# Antibody Fv variants against a bacteriocin immunity protein

The target was a bacteriocin immunity protein from Lactiplantibacillus: MFLKSKRPAILNQVGDLVQNSTISPAERQLLLAAQKGLASGHYDEQVAQQLKRQLSVLAMNRHLTPAMTSFFIELSRQYLGYGQRGMVSLW

The starting Fv and first template, numbered sequentially along each chain: VH: QVQLPESGPRLVKPSETLSLTCSVSGESINNEVSLWTWIRQHPGKGLEWIGNIYHTGTTQYSPSLKTRLTISIDTSKNQFYLRLNSATAADTAVYYCARRVLTLSSSGRAAFIIDVWGQGTTVTVSS VL: DIVMTQSPLSLPVTPGEPASISCRSSQSVGDSGGYSYLDWYLQKPGQSPQLLIYLVSNRASGVPDRFSGSGSGTYFTLKISRVEAEDVGVYYCMQSYQQLYTFGQGTKVEIK

A model of the two together, with the target as the first chain:
């Protein structure tokens, strides 16, 4: 059984979101970097973690667009944060 | 169901430190879309925001309490904490922990809302 | 700090009648996009507060449509079209526009 099969669904949205005309240039740059990381063979969890850190800054400053807000909420739900101690997962 | 029970001493002497724990259950405290929050309610009075902590340890504090206030988080225990030094009778209140979470309205507007509250714990500061 | 001032502070009501609560902020709680970061909470007797309305007019999940919010800038209103017995409690407005969040003093709604 492939516990990681759910991860491709959210990170597959990166390509679509990069082309979304409603997102900001700053958001597009974050998505382009994530897309490059995935194409270079970086682990999904590493790419997701970096992207979440970057998106959290935009969220706190109220700079997230609606599409990226939805994406960030779901990304955070699928990939738990590391916190102060770098906790990995609950599975 | 996410629950946020508060715990700690119910009686604190003046000048001592008020210390409370919020134990988060039903989800991980390691959450990029949430701020972990302390709010208090004075007897017969309204609500007062105390502060927030993000899972990374970054905090926001009420200016009136900032000099006496420490909020901390332990992600391995799924808990966050309140310490308020130099307690006085004015600190007597019901203390709530709460989750402030990023949400998206039906009209597409993002907001952080307080969607889950603990049951509250009464702390009395008295000799 | 943004001071939030509610009126009235006490609101006795008869079931089935409308109720209205106002909230005024000492300065704008909205951005240039026309949205205000103004929320409403209800604390029923013996309970913790619960979210009713966020961003002025958006009902939280499970909140009946008899609750509505409106306003902009520095003046906001919560309305209950027909008060029910379960609606008693203390209503608080809260601003989250500045990262230092502040509540109104509360409006106690009770059955006459």
């Amino acid at each position: 059984m492939f516990l990681k099969s759910k991860r491709p669904a959210i990170l597959n949205q990166v390509g679509d979101l990069v082309q979304n005309s409603t997102i900001s240039p700053a958001e597009r740059q974050l998505l382009l970097a994530a897309q490059k990381g995935l194409a270079s063979g970086h682990y999904d969890e590493q790419v997701a973690q970096q992207l979440k850190r970057q998106l959290s800054v935009l969220a706190m400053n109220r700079h997230l667009t609606p599409a990226m807000t939805s994406f960030f909420i779901e990304l955070s739900r699928q990939y738990l944060g590391y916190g102060q101690r770098g906790m990995v997962s609950l599975w | 169901q996410v629950q946020l029970p508060e715990s700690g001493p119910r009686l604190v002497k003046p000048s001592e430190t008020l210390s409370l724990t919020c134990s988060v259950s039903g989800e991980s405290i390691n959450n990029e879309v949430s701020l972990w929050t302390w709010i208090r309610q004075h007897p017969g009075k309204g609500l007062e925001w105390i502060g927030n902590i993000y899972h990374t340890g970054t905090t926001q504090y009420s200016p009136s309490l900032k000099t006496r206030l420490t909020i901390s988080i332990d992600t391995s225990k799924n808990q966050f904490y309140l310490r308020l030094n130099s307690a006085t009778a004015a600190d007597t209140a019901v203390y709530y922990c709460a989750r402030r979470v990023l949400t998206l309205s039906s009209s597409g507007r993002a907001a952080f809302i307080i969607d889950v509250w603990g049951q509250g714990t009464t702390v009395t500061v008295s000799s | 700090d943004i001071v939030m001032t509610q009126s009235p502070l006490s609101l006795p009501v008869t079931p089935g009648e409308p109720a209205s609560i106002s909230c005024r902020s000492s300065q704008s709680v909205g951005d240039s996009g026309g949205y205000s970061y103004l929320d409403w909470y209800l604390q029923k007797p013996g309970q913790s507060p619960q979210l009713l309305i966020y961003l002025v007019s958006n009902r939280a999940s499970g909140v009946p449509d008899r609750f509505s919010g409106s306003g902009s800038g520095t003046y906001f209103t919560l309305k209950i079209s027909r008060v029910e017995a379960e609606d008693v409690g203390v209503y608080y407005c809260m601003q989250s526009y500045q990262q230092l969040y502040t509540f109104g003093q509360g409006t106690k709604v009770e059955i006459k």

All structures and binding effects here are model predictions, and experiments might show otherwise.

1. The first variant combined VH Asn30Met/Leu104Tyr/Phe112Val with VL Ser96Gln. Asn30 had hydrogen-bonded to the backbone of target Gly81, Leu104 lay against target Pro66 and Thr69, Phe112 covered target Ala59 and Met60, and Ser96 bonded through its backbone to target Arg62. Predicted binding went down relative to the template. The Fv docked differently, with Met30 on target Tyr82, Tyr104 trading Pro66 for target Ile73, and Val112 keeping only Met60. Gln96 retained the backbone bond. No single change could be blamed.

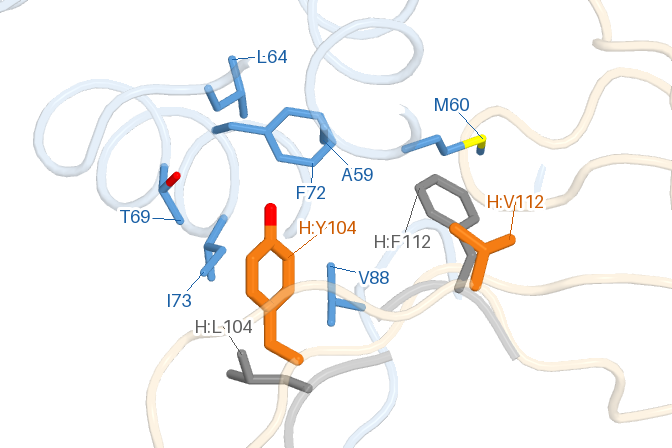
VH Leu104Tyr/Phe112Val near target Ala59, Met60, Thr69 and Ile73, with the old binder laid onto the new pose (old side chains gray, new orange, target blue). Here and below, any dashes link polar atoms that lie close in one sampled model; the text counts only contacts that most of the models share.

2. In VH Asn30Thr/Val101Thr, the first position had contacted target Gly81, while Val101 had no consistent partner. The variant was predicted to bind more weakly than the template. Thr30 only grazed Gly81 and its neighbors, Thr101 found no partner, and VH Glu32 lost a hydrogen bond to target Ser76. The missing polar contacts may have contributed.

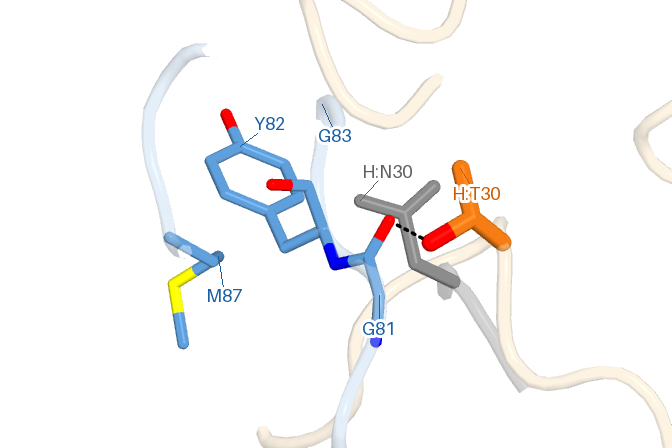
VH Asn30Thr beside target Gly81, Tyr82 and Gly83.

3. VH Asn30Thr/Leu35Tyr paired the same threonine with a change to the CDR-H1 leucine resting on target Met60. In the model, it performed about on par with the template, which was retained. Tyr35 took over Met60, while VH Tyr54 let go of it. The bonds from VH 30 to target Gly81 and VH Glu32 to target Ser76 disappeared again, so those losses did not always carry a net penalty.

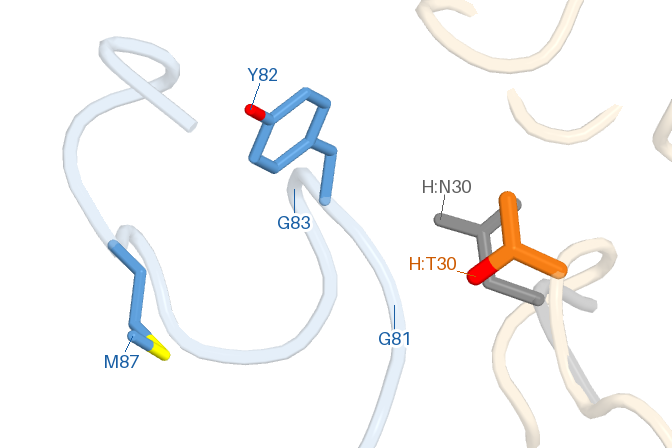
VH Asn30Thr with target Gly81, Tyr82 and Met87.

4. VH Leu104Ile with VL Tyr37Phe altered the residues lying against target Pro66 and Thr69 and against target Arg62, respectively. The computed hold on the target loosened. Ile104 kept Thr69 but exchanged Pro66 for target Ser70 and Ile73, and Phe37 stayed on Arg62. Either the shifted branch point or the missing hydroxyl could have been responsible.

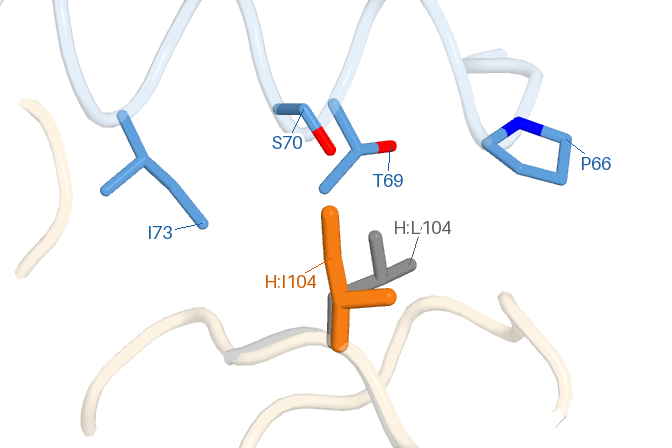
VH Leu104Ile among target Pro66, Thr69, Ser70 and Ile73.

5. VH Val33Phe/Tyr54Asn replaced a valine nestled against target Phe72, Ile73 and Ser76, and a tyrosine that hydrogen-bonded to target Ser56 and touched Met60. The prediction was much worse than for the template. Phe33 kept its neighbors and reached target Gly86, while Asn54 held only Met60. The Fv shifted, bringing VH Thr58 and Gln60 onto Met60 but breaking the salt bridge from VH Glu32 to target Lys52. Possibly the ring was too bulky for the valine's place.

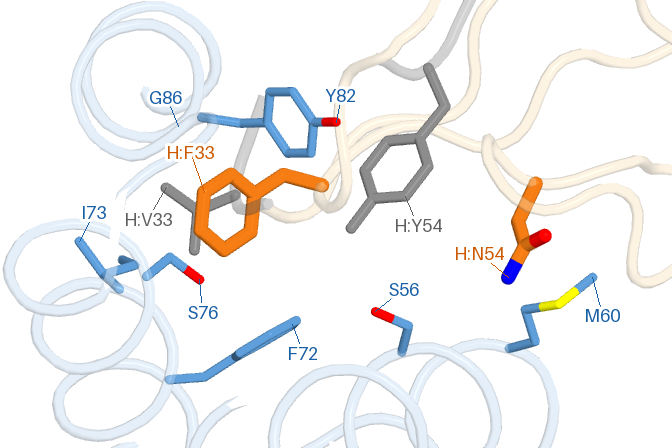
VH Val33Phe/Tyr54Asn with target Ser56, Met60, Phe72 and Ile73.

6. VH Val33Phe/Leu104Ile changed two residues facing one target helix, the valine near Phe72 and Ile73 and the leuc­ine near Pro66 and Thr69. Predicted binding fell sharply, and the Fv could not be placed reliably. Since Ile104 had allowed docking in variant 4, Phe33 was the stronger suspect.

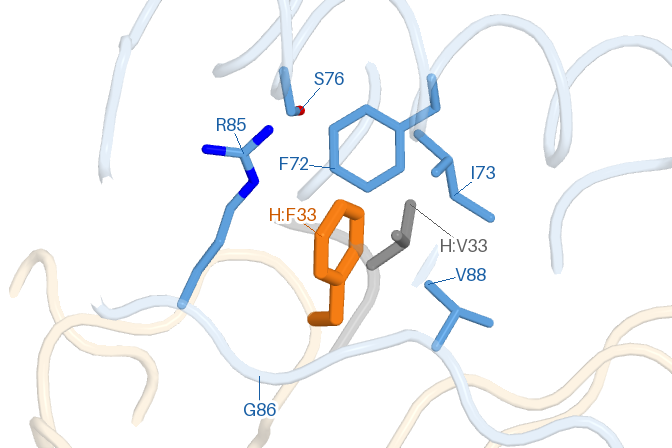
VH Val33Phe near target Phe72, Ile73 and Ser76.

7. Next came VH Asn30Ser/Val33Phe/Phe112Leu with VL Tyr97Arg. The VH residues had touched target Gly81, the Phe72 patch, and Ala59 and Met60, respectively, and the Tyr97 backbone had bonded to target Arg62. This variant was expected to bind far more weakly than the template. With no trustworthy arrangement to inspect, the causes stayed entangled, although Phe33 again accompanied a large loss.

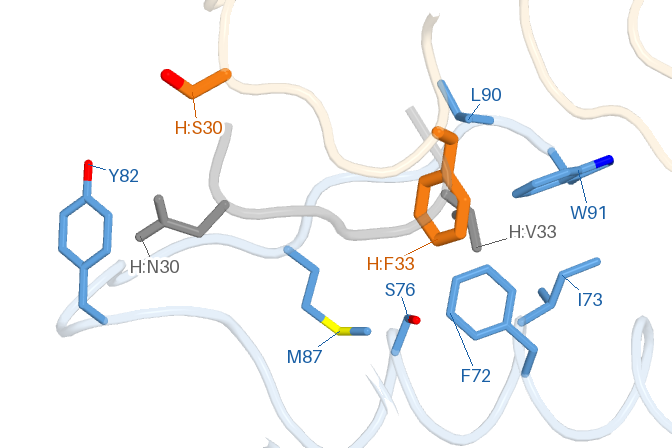
VH Asn30Ser/Val33Phe with target Phe72, Ile73, Ser76 and Tyr82.

8. VH Phe112Ile alone replaced the CDR-H3 ring covering target Ala59 and Met60. It performed far worse than the template in the model, and no dependable docking emerged. Hydrophobicity was evidently not enough: a short, branched side chain probably could not cover this patch as a flat ring did.

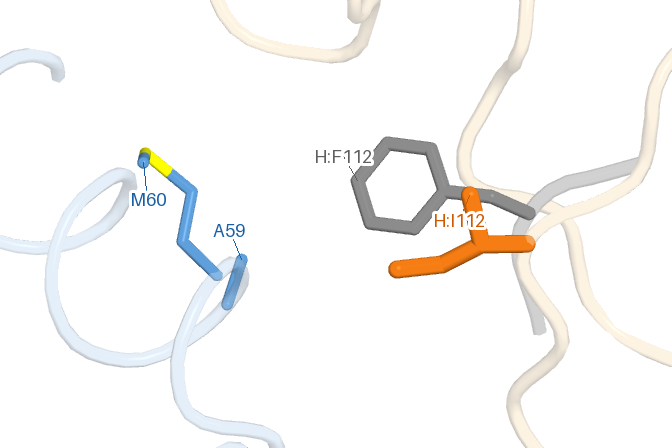
VH Phe112Ile beside target Ala59 and Met60.

9. VH Phe112Tyr added a hydroxyl to that same ring over target Ala59 and Met60. The predicted grip loosened. Tyr112 kept both partners, but VH Asn30 no longer rested on target Gly81, and VH Glu32 swapped a hydrogen bond with target Ser76 for one with Gln49. The loss was milder than with isoleucine, suggesting that the ring mattered and that a polar tip fitted this nonpolar spot poorly.

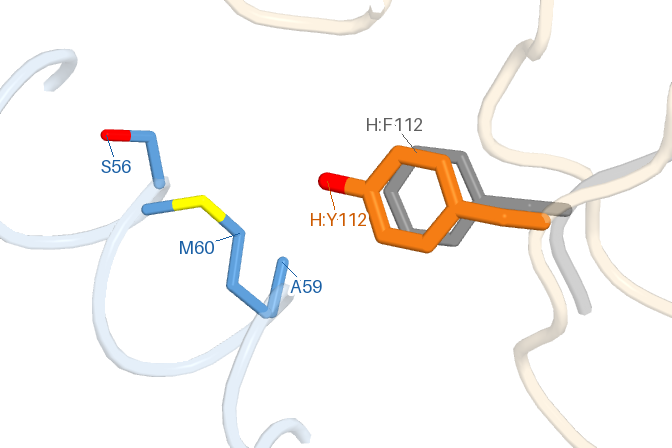
VH Phe112Tyr with target Ser56, Ala59 and Met60.

10. VH Tyr54Gly/Leu102Arg removed the side chain contacting target Ser56 and Met60 and put a charge in place of the leucine on target Thr69, Phe72 and Ile73. The computed result was much worse. The Fv docked differently, Gly54 had no lasting contact, and Arg102 lay by target Ser5, Lys6 and Arg7, forming a salt bridge with Asp44. Arginine probably suited the original greasy patch badly, though the glycine may also have contributed.

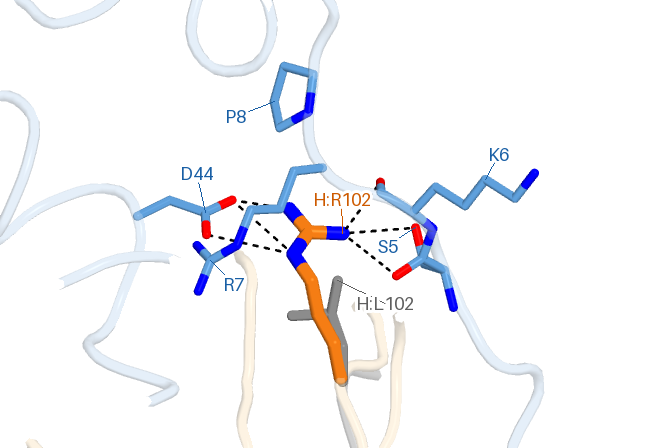
VH Leu102Arg near target Ser5, Lys6, Arg7 and Asp44, with the old binder laid onto the new pose.

11. VH Thr103Tyr enlarged a residue that only brushed target Thr69 and Ile73. Predicted binding dropped below the template's. The tyrosine made no persistent contact, and the interface offered little explanation for the loss.

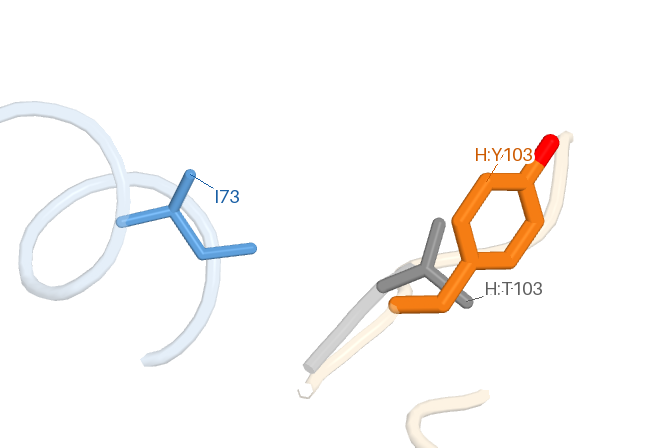
VH Thr103Tyr and target Ile73.

12. VH Leu35Tyr/Tyr54His changed two residues touching target Met60, the second also bonded to target Ser56. The variant was predicted to bind more tightly and became the template. Tyr35 lay on Met60, His54 had no regular partner, and the VH Glu32 bond to target Ser76 was lost. The contacts did not explain the gain. Given variant 3, Tyr35 may have worked best beside a smaller residue at 54, but neither change was tested alone.

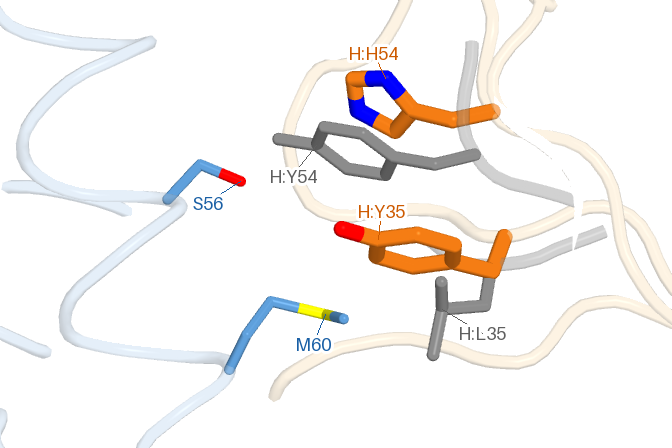
VH Leu35Tyr/Tyr54His near target Ser56 and Met60.

13. VL Tyr101Ile changed a CDR-L3 residue with no stable target contact. It outperformed the template in the model and was carried forward. Ile101 also stayed clear of the target, but target Arg62 left VL Tyr97, gained a hydrogen bond from VL Ser96 and came near the like-charged VH Arg100. VH Glu32 settled against target Ser56. The benefit was presumably indirect, perhaps through repacking of the loops.

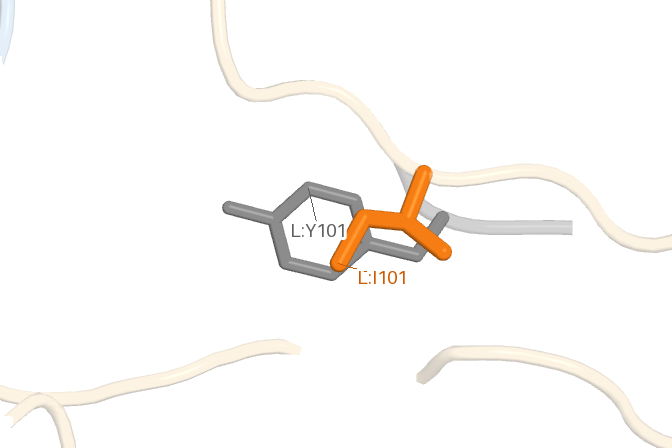
VL Tyr101Ile, with no target residue close enough to be drawn.

14. VH Asn31Leu/Leu102Ile/Gly108Asp was combined with VL Tyr37Lys. Asn31 had skimmed target Ser76 and Leu80, and Gly108 target Pro66; Leu102 sat on target Thr69, Phe72 and Ile73, and Tyr37 on target Arg62. The modelled hold loosened greatly. Leu31 settled on Leu80 and Asp108 remained peripheral, but Ile102 hardly reached its patch, Lys37 put a positive charge beside Arg62, and VH Phe112 lost target Ala59. Poor packing and repulsion were both plausible causes.

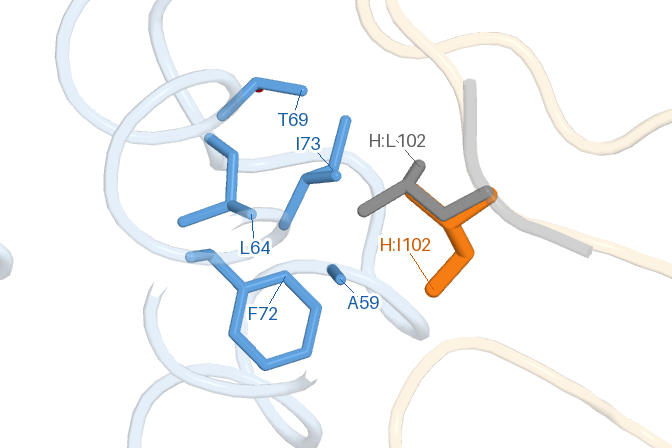
VH Leu102Ile with target Ala59, Thr69, Phe72 and Ile73.

15. In VH Asn30Thr/Ser34Asn/Tyr35His/Val101Thr, Asn30 had bonded backbone to backbone with target Gly81, Tyr35 had bonded to target Ser56 and touched Met60, and the other two lacked regular partners. The prediction was better, and this became the template. Thr30 hydrogen-bonded to the Gly81 backbone, His35 kept Met60 but not Ser56, and VH Asn31 closed onto target Ser76. Asn34 and Thr101 stayed off the target. Both threonines had featured in the loss in variant 2, so context seemed to matter, and no one change could take the credit.

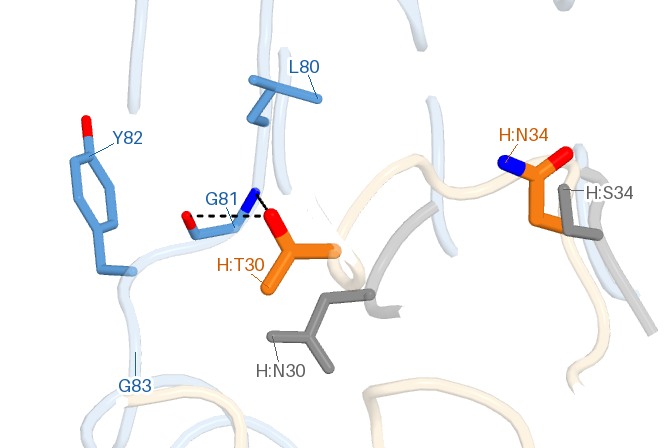
VH Asn30Thr/Ser34Asn near target Leu80, Gly81 and Tyr82.

16. VL Tyr37Arg replaced the ring lying against target Arg62. Predicted binding went down steeply. Arg37 made no steady contact, the Fv shifted, and VL Ser96 lost its backbone bond to Arg62. As with lysine in variant 14, a positive side chain probably repelled an arginine that a ring could accommodate.

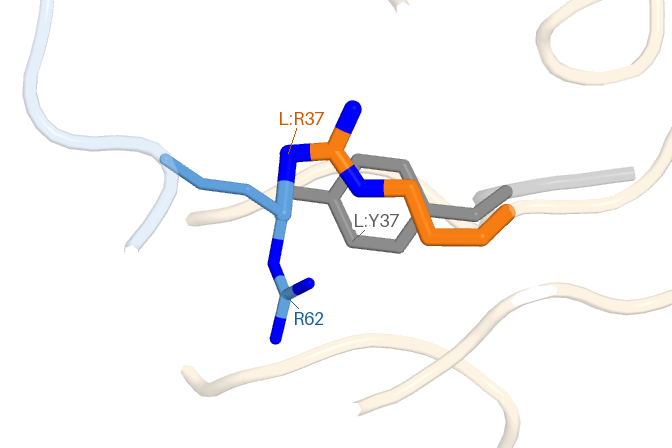
VL Tyr37Arg and target Arg62.

17. VH Gly57Ser/Leu102Ser changed a glycine without regular target contact and the leucine on target Thr69, Phe72 and Ile73. The variant was predicted to bind far more weakly than the template. Ser57 found no partner, Ser102 kept only Phe72, VH Phe112 lost target Ala59, and VL Gln99 moved from the target Met60 backbone to Asn61. Serine was probably too small and polar at 102, although that change was not isolated.

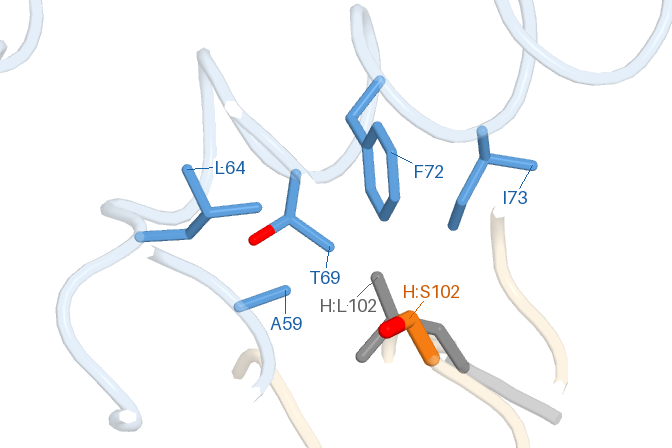
VH Leu102Ser with target Thr69, Phe72 and Ile73.

The best design was variant 15, carrying VH Asn30Thr/Ser34Asn/Leu35His/Tyr54His/Val101Thr and VL Tyr101Ile. It had a confidently modelled interface and was predicted to bind far better than the starting Fv: VH: QVQLPESGPRLVKPSETLSLTCSVSGESITNEVNHWTWIRQHPGKGLEWIGNIHHTGTTQYSPSLKTRLTISIDTSKNQFYLRLNSATAADTAVYYCARRTLTLSSSGRAAFIIDVWGQGTTVTVSS VL: DIVMTQSPLSLPVTPGEPASISCRSSQSVGDSGGYSYLDWYLQKPGQSPQLLIYLVSNRASGVPDRFSGSGSGTYFTLKISRVEAEDVGVYYCMQSYQQLITFGQGTKVEIK

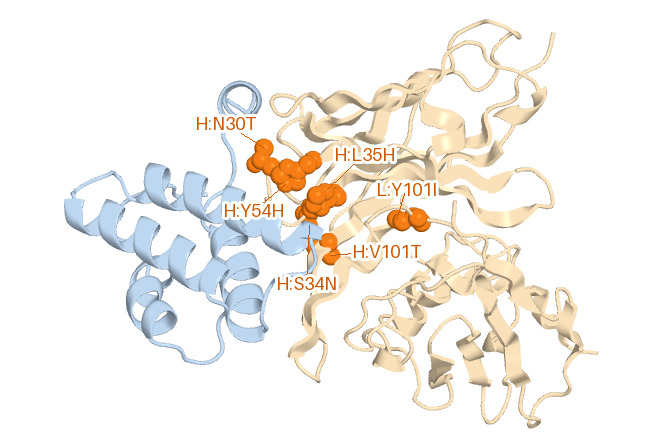
The final complex, with the target pale blue, the binder pale orange and side chains that differ from the start as orange spheres.

The predictions favored a closely fitted hydrophobic center: phenylalanine at VH 112 over target Ala59 and Met60, valine at VH 33 on target Phe72 and Ile73, and leucines at VH 102 and 104 along the target helix from Pro66 to Ile73. The evidence was most direct for Phe112, where even tyrosine lost ground. Target Met60 accepted leucine, tyrosine or histidine at VH 35.

Around that center, the favored design paired VH Glu32 with target Lys52 and Arg53, bonded VH Thr30 and VL Gln99 to the target backbone at Gly81 and Met60, and held target Arg62 with VL Tyr37 and Ser96. The gains came with changes around the center or out of contact, including a smaller VH 54 and isoleucine at VL 101. The predictions argued against a positive charge at VL 37 and the loss of the ring at VH 112 and, from combined changes only, against a bulky ring at VH 33 or a charged, small polar or beta-branched residue at VH 102.